Designing an antibody Fv against a VOC domain-containing protein

The starting design is an antibody Fv set against a VOC domain-containing protein from unclassified Candidatus Omnitrophota. All structures and binding effects here are inferred by computation, and none has been observed experimentally.

Target sequence: MRFGHVAITVSDLERSELFYEHVFGFLRIDKIRDKEFTISIMKKDGIVLELFSALNSLSFPGYRKNLETDLRTCGVKHFAFSVDDIEKEYNRLKDKGVEFLTGIKSLNAKTRYFFIRDPDGIFIEIVQDNE

Starting design: VH: QVQLQQSDAELVKPGASVKISCKASGYTFTDDSIHWAKQKPEQGLEWIGYIYPANGGTKYNEKFKGKATLTADKSSSTAYMQLNSLTSEDSAVYFCKRYPVDHWGQGTTLTVSS VL: DIQMTQSPASLSVSVGETVTITCRASENINLFLAWYQQKQGKSPQLLVYAISTLADGVPSRFSGSGSGTQYSLKINSLQSEDFGSYYCQHSYNFPLTFGGGTRLEIK

Predicted structure:
């Protein structure tokens, strides 16, 4: 068994395709279409991200746009990328012009992290675990 | 290779309508949006709207609602823009383009004069 | 609507010079900025997207930079084929809007 994919619904499919391609190097490998949904299948290094676009999508709720209140909300929180050098990744993302939610923080002596937002306000964690 | 071939220049009278075509090739027509833009000789570019050919979904710049109607024909891989109630202010070059930041058609010059 | 203010409106320069064109957005557009080159009588061509990523086939003498509301296109060692008009465009939200353009003339 291996991790298959994460799926997110986005308000502007092509804006999100550009974001995940530019920022993380995902490439669109397929597009699935029906009358109510369009799904872009994006892939990088064996990781699959599905971007859902719906004709009548509901807005991302305000209480999930704040990290503190989102963490108290039941359900899937965010997804994360593990990196070898968090300072390097922080600077790379800063140069790309992404929206940062936090600076680099320590969870414990071995683990540091930060959060950014995607174009819909979905939280993405960047994490470095030493040892 | 991606190509967007637009219809020939048009000369029309005020009050008429015109339909400009944009035939796509070199990619899967239903995968990406087709956007339209207007350029007047002494002015910059204005975004008119887009159509997503897969489902016919459209979005319009408020300035062009009622002026422009966007359609697509999947069987011919062709997008269309109809402009209604033409005036001299509609005289311009009109472009189709693929995706928000991608390839442009060659342009269609519209001249509205009596 | 987000307004894109582009400067200068025109510029006369010699081959070999370095040119910088600027674009200011009326609000934060994050990474969703593109630059186009338009030769007279032709359609615009994509030069740069996502602030700094060069489109395929674009020479490395072109570079994009900026963040937030302030963006620049730089042309190092200007070549004779670089004359024409340049436009910035945001794609952060709708409507998409363009800068007013910069006409680059070669002395």
């Amino acid at each position: 068994m291996r991790f298959g994919h994460v799926a997110i619904t986005v308000s502007d499919l092509e804006r999100s395709e550009l974001f995940y391609e530019h920022v993380f190097g995902f490439l669109r490998i397929d597009k699935i279409r029906d009358k109510e949904f369009t799904i872009s299948i994006m892939k990088k290094d064996g990781i699959v991200l599905e971007l859902f676009s719906a004709l009548n999508s509901l807005s991302f709720p305000g209480y999930r746009k704040n990290l503190e209140t989102d963490l108290r909300t039941c359900g899937v929180k965010h997804f994360a990328f593990s990196v070898d050098d968090i300072e390097k990744e922080y600077n790379r993302l800063k140069d790309k012009g992404v929206e940062f939610l936090t600076g680099i923080k320590s969870l414990n002596a071995k683990t540091r992290y930060f959060f950014i937002r995607d174009p819909d306000g979905i939280f993405i964690e960047i994490v470095q675990d030493n040892e | 290779q991606v190509q967007l071939q637009q219809s020939d220049a048009e000369l029309v009278k005020p009050g008429a309508s015109v339909k400009i075509s944009c035939k796509a090739s070199g990619y899967t027509f239903t995968d990406d949006s087709i956007h339209w833009a207007k350029q007047k000789p002494e002015q910059g570019l204005e975004w008119i709207g887009y159509i997503y050919p897969a489902n016919g979904g459209t979005k319009y710049n408020e300035k062009f609602k009622g002026k422009a109607t966007l359609t697509a024909d999947k069987s011919s891989s062709t997008a269309y823009m109809q402009l209604n109630s033409l005036t001299s202010e509609d005289s311009a070059v009109y472009f189709c383009k693929r995706y928000p930041v991608d390839h442009w058609g060659q342009g269609t010059t519209l001249t509205v004069s009596s | 609507d987000i307004q894109m203010t582009q400067s200068p409106a025109s510029l006369s320069v010699s081959v070999g010079e370095t040119v910088t064109i600027t674009c200011r957005a009326s609000e934060n557009i994050n990474l969703f900025l593109a630059w186009y080159q338009q030769k007279q009588g032709k359609s615009p061509q994509l030069l740069v997207y996502a602030i700094s990523t060069l489109a395929d086939g674009v020479p490395s003498r072109f570079s994009g930079s900026g963040s937030g509301t302030q963006y620049s296109l730089k042309i190092n060692s200007l070549q004779s084929e670089d004359f024409g008009s340049y436009y910035c465009q945001h794609s952060y939200n709708f409507p998409l809007t363009f800068g007013g353009g910069t006409r680059l003339e070669i002395k």

The prefixes H: and L: mark the binder's heavy and light chains, and target residues have no prefix. Numbering is sequential along each chain, with no antibody-specific scheme.

The heavy chain covers a charged patch. H:D31 and H:D32 form salt bridges with strand residues R33 and R28, while H:S33, H:Y99 and H:P100 gather around E14 on a helix. The light chain meets a more hydrophobic stretch, with L:F32 against R15, F19 and P119, and L:A50 and L:T53 at H22. This design is the current lead, and each mutant is built from and compared with whichever design leads at the time.

1. H:Y99→H / L:Y49→F / L:A50→I scores far below the current lead. In the lead, H:Y99 of CDR-H3 rests on E14 and L18 and hydrogen-bonds to E17, framework residue L:Y49 grazes E21, and L:A50 of CDR-L2 sits against H22. The mutant has no reliable placement, so its contacts are unknown. A branched isoleucine may crowd H22, but any of the swaps could be responsible.

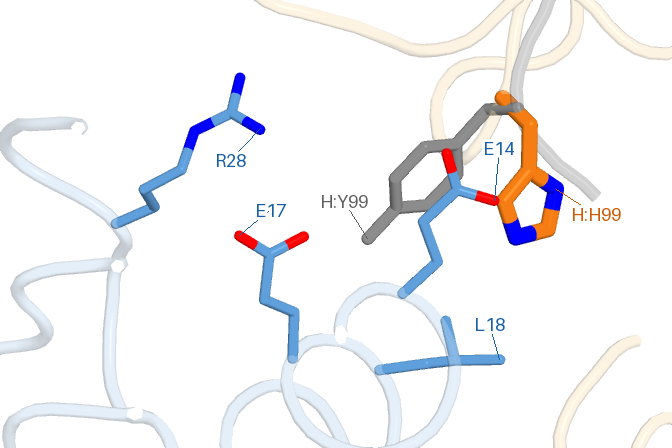
H:Y99→H near target E14, E17, L18 and R28, with the old side chain gray, the new one orange and the target's residues blue. The close-ups each come from a single predicted structure, whose polar contacts are dashed; the discussion ignores those that don't recur across predictions.

2. H:Y99→R / L:N30→Q / L:I51→L is predicted to strengthen binding and becomes the current lead. In CDR-L1, the longer L:Q30 reaches a hydrogen bond with E99, which asparagine only brushed. L:L51 of CDR-L2 lies lightly along D95, K96 and G97, and L:F32 gains L18 as H:V101 loses it. H:R99 gives up the tyrosine's contacts and sits near the like-charged R28, which does not explain a gain. The nearby acids E14 and E17 might favor a positive charge, but the credit cannot be divided among the swaps.

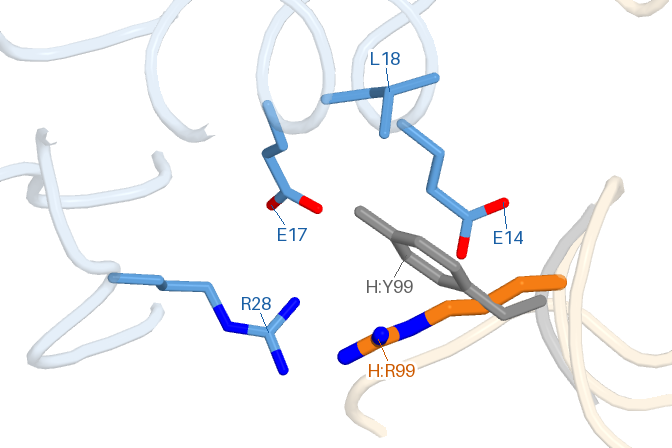
H:Y99→R with target E14, E17, L18 and R28.

3. H:V101→R is predicted to be neutral, and the lead stands. This CDR-H3 valine has no lasting target contact, and arginine only skims E21. Nearby, H:R99 leaves R28 to form salt bridges with D12 and E14, while H:D31 loses its packing on K31. New salt bridges in a model need not add up to a better design.

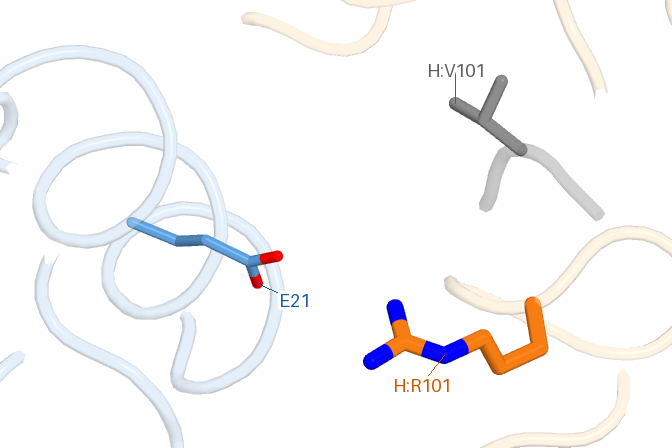
H:V101→R near target E21, with the old binder laid onto the new pose.

4. H:A54→S scores about level with the current lead and is not kept. Both small side chains lie against R33 from CDR-H2, and the added hydroxyl gains no hydrogen bond to the target. Elsewhere, L:L31 slips off F19.

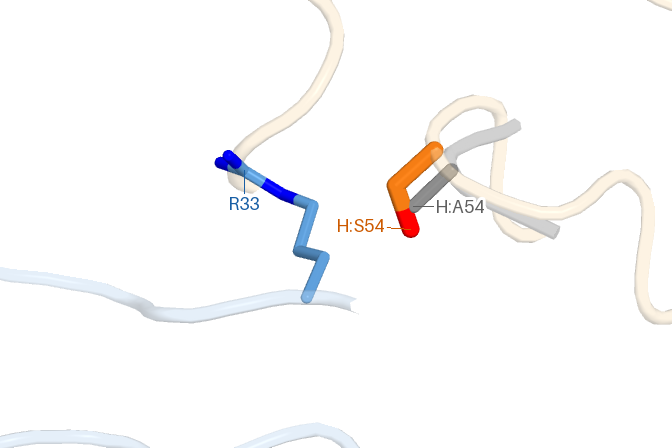
H:A54→S beside target R33.

5. With H:Y52→I, predicted binding is essentially unchanged, so tyrosine stays. It hydrogen-bonds to K31 from CDR-H2, whereas the shorter, nonpolar isoleucine makes no persistent contact. That bond appears dispensable, perhaps because water competes well for a surface lysine.

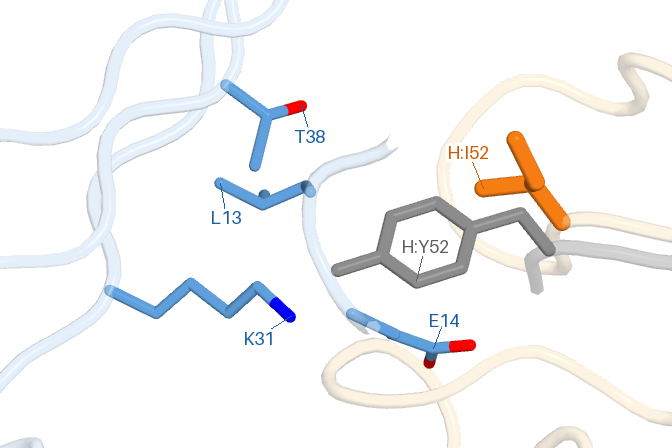
H:Y52→I among target L13, E14, K31 and T38.

6. H:T30→D / L:F32→G / L:L51→I is expected to be a much weaker binder. In the lead, H:T30 of CDR-H1 makes a backbone hydrogen bond to R33, L:L51 has only glancing contacts, and L:F32 of CDR-L1 spans R15, L18, F19 and P119. The mutant cannot be placed with confidence. Removing the aromatic ring from that largely hydrophobic patch is the likeliest cause, though it is not tested alone.

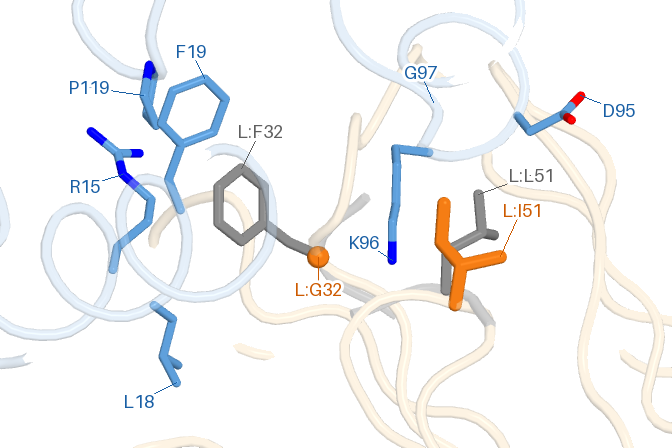
L:F32→G and L:L51→I with target R15, L18, F19, D95, K96, G97 and P119.

7. H:S33→N neither strengthens nor weakens predicted binding appreciably, and serine is retained. This CDR-H1 serine hydrogen-bonds to E14 through both backbone and side chain. Asparagine loses the backbone bond but still bonds to and presses against E14, and H:H35 joins in. Either small polar donor seems to suit this glutamate.

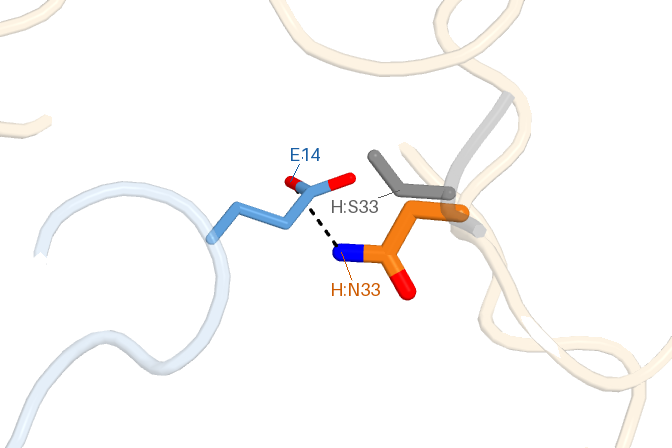
H:S33→N beside target E14.

8. L:S52→D is predicted to bind better and takes over as the current lead. The CDR-L2 serine merely brushes D95, whereas aspartate lies against K96 and forms a salt bridge with it. L:L31 also gains K96, L:A50 replaces L:Y49 on L18, and H:T30 adds a hydrogen bond to R33. Since this is a single swap, the gain belongs to it. The charge pair plausibly anchors the loop and helps its neighbors settle.

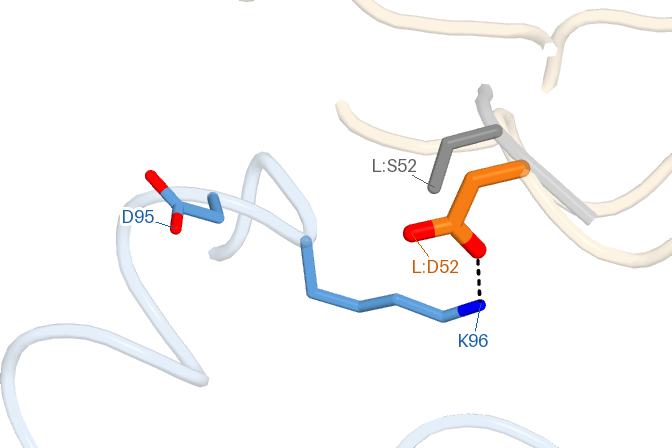
L:S52→D with target D95 and K96.

9. H:D32→Y / L:Q30→Y / L:D52→S is predicted to be strongly deleterious. The swaps remove two salt-bridging aspartates, H:D32 of CDR-H1 at R28 and L:D52 at K96, and put a ring where L:Q30 now only skims G97 and E99. No dependable pose emerges. Losing a charge pair on each chain is a plausible cause, although the added bulk could also matter.

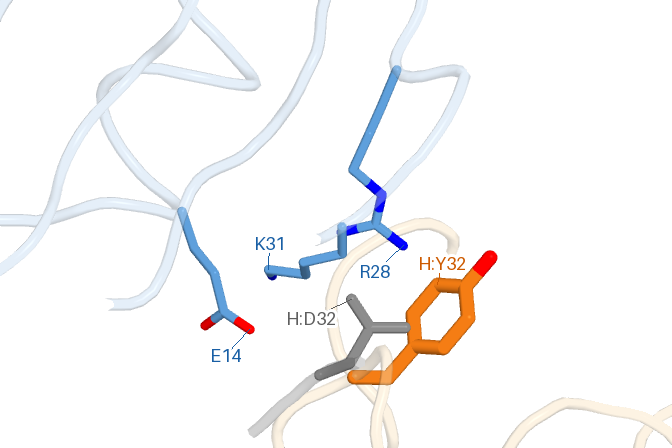
H:D32→Y near target E14, R28 and K31, with the mutant laid onto the earlier design's pose.

10. H:A54→V / L:Q30→V / L:L51→T scores below the current lead. H:V54 still meets R33 and L:V30 grazes G97, but the smaller L:T51 loses the packing that leucine now makes on K96. H:T30 also loses its backbone bond and packing with R33, and H:Y52 its bond to K31. New contacts with L55, E14 and H22 apparently do not compensate. Poorer enclosure of K96 or crowding near R33 could each contribute.

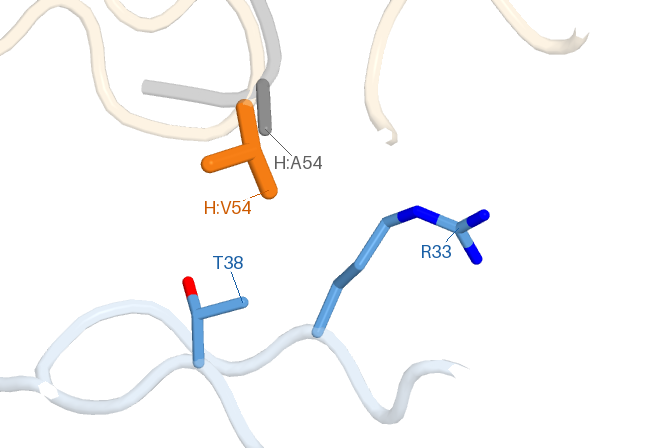
H:A54→V with target R33 and T38.

11. H:R99→Y / L:L51→I / L:D52→S is predicted to bind far worse. All three swaps restore starting residues, leaving only L:Q30 changed. H:Y99 packs on E14 and ends the like-charge approach to R28, but the hold on K96 unravels: the salt bridge goes, L:I51 hardly reaches the lysine, and L:L31 lets go of it. This agrees with mutant 8 and suggests that L:Q30 alone cannot sustain the gains.

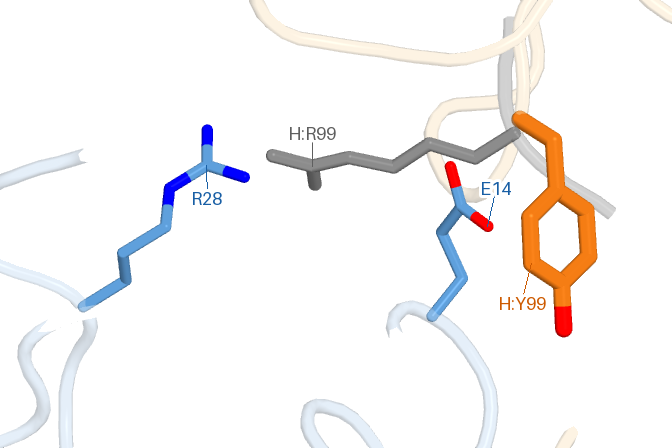
H:R99→Y with target E14 and R28.

12. For H:T30→E the predicted effect is neutral, and the lead is unchanged. Threonine hydrogen-bonds to R33 through backbone and side chain, and glutamate trades those bonds for a salt bridge while keeping the packing. The exchange seems even, perhaps because H:D31 already pairs with that arginine.

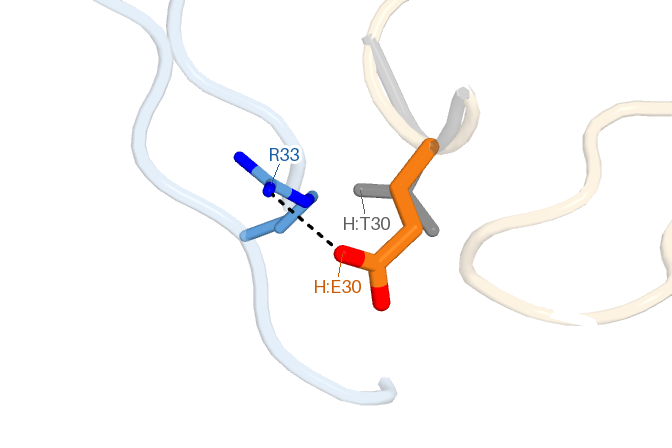
H:T30→E beside target R33.

13. H:D32→W / H:P100→A / L:T53→Y is predicted to weaken binding. Tryptophan lies on E14 and R28, removing the aspartate's like-charge approach to E14 and E17 but also its salt bridge. In CDR-H3, H:A100 retains little of proline's contact with E14. In CDR-L2, L:Y53 stays against H22 but loses threonine's hydrogen bonds to H22 and K96. Other contacts with K31 and R33 go too, so ring packing seems a poor substitute for the combined losses.

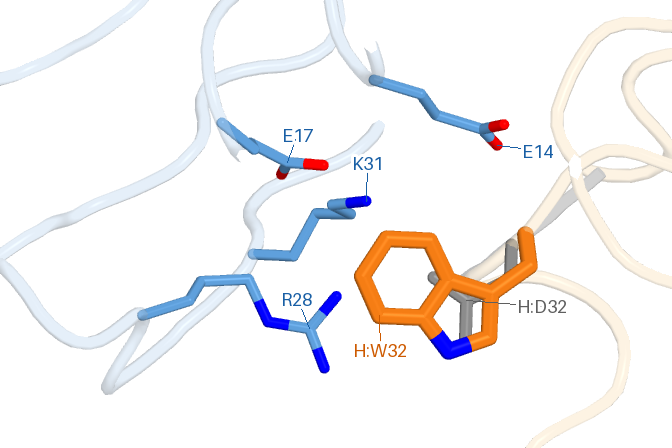
H:D32→W among target E14, E17, R28 and K31.

14. H:D32→F / L:Y49→E / L:A50→T falls far below the current lead in score. The swaps remove the H:D32 salt bridge to R28, replace the ring on H22 with an acid, and enlarge an alanine that fits against L18 and H22 with its backbone bonded to K96. The mutant's position is too uncertain to read contacts from. As in mutant 1, crowding at L:A50 is possible but unproven.

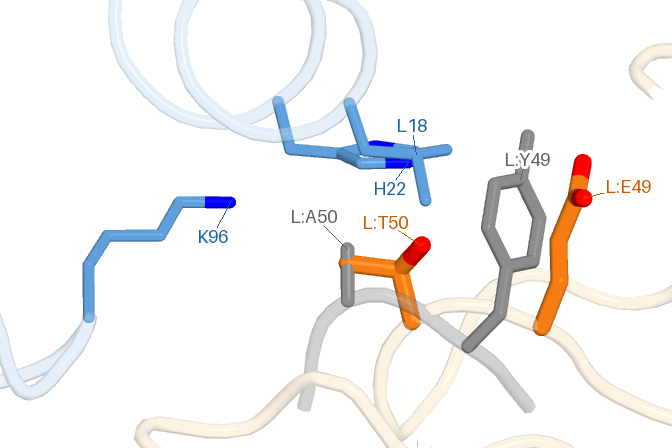
L:A50→T and L:Y49→E with target L18, H22 and K96.

The best design overall is mutant 8, which carries H:Y99→R / L:N30→Q / L:I51→L / L:S52→D. It scores far above the starting design, and its interface is predicted with confidence.

Final design: VH: QVQLQQSDAELVKPGASVKISCKASGYTFTDDSIHWAKQKPEQGLEWIGYIYPANGGTKYNEKFKGKATLTADKSSSTAYMQLNSLTSEDSAVYFCKRRPVDHWGQGTTLTVSS VL: DIQMTQSPASLSVSVGETVTITCRASENIQLFLAWYQQKQGKSPQLLVYALDTLADGVPSRFSGSGSGTQYSLKINSLQSEDFGSYYCQHSYNFPLTFGGGTRLEIK

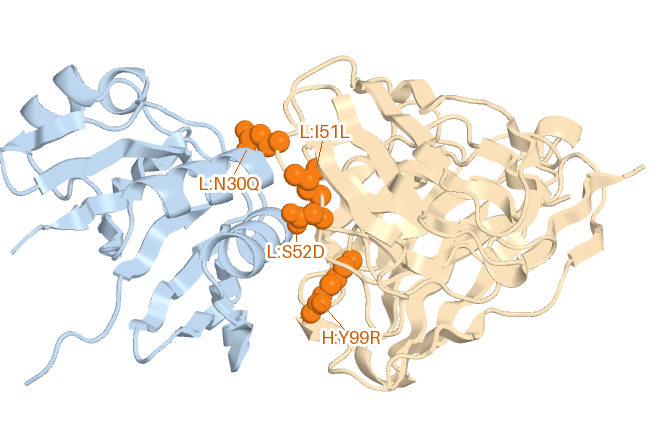
The whole final complex, with the target pale blue, the binder pale orange and the side chains that differ from the start as orange spheres.

The predictions most clearly favor aspartate at light-chain position 52, paired with K96 and supported by L:L31, L:L51 and L:T53. Along L18, F19 and H22 they favor the aromatic L:F32 and L:Y49 with a small L:A50. On the heavy chain, the favored design presents the acids H:D31 and H:D32 to R28 and R33, and a small hydrogen-bond donor at H:S33 and compact H:P100 to E14. It also keeps H:R99 and L:Q30, whose individual value is unresolved. H:T30, H:S33, H:Y52, H:A54 and H:V101 each tolerate the single swap tried, without predicted gain.

The predictions argue against giving up the K96 salt bridge. They also discourage an aromatic in place of H:D32, a branched residue at L:A50 and removal of the L:F32 ring, though these warnings come only from combined swaps.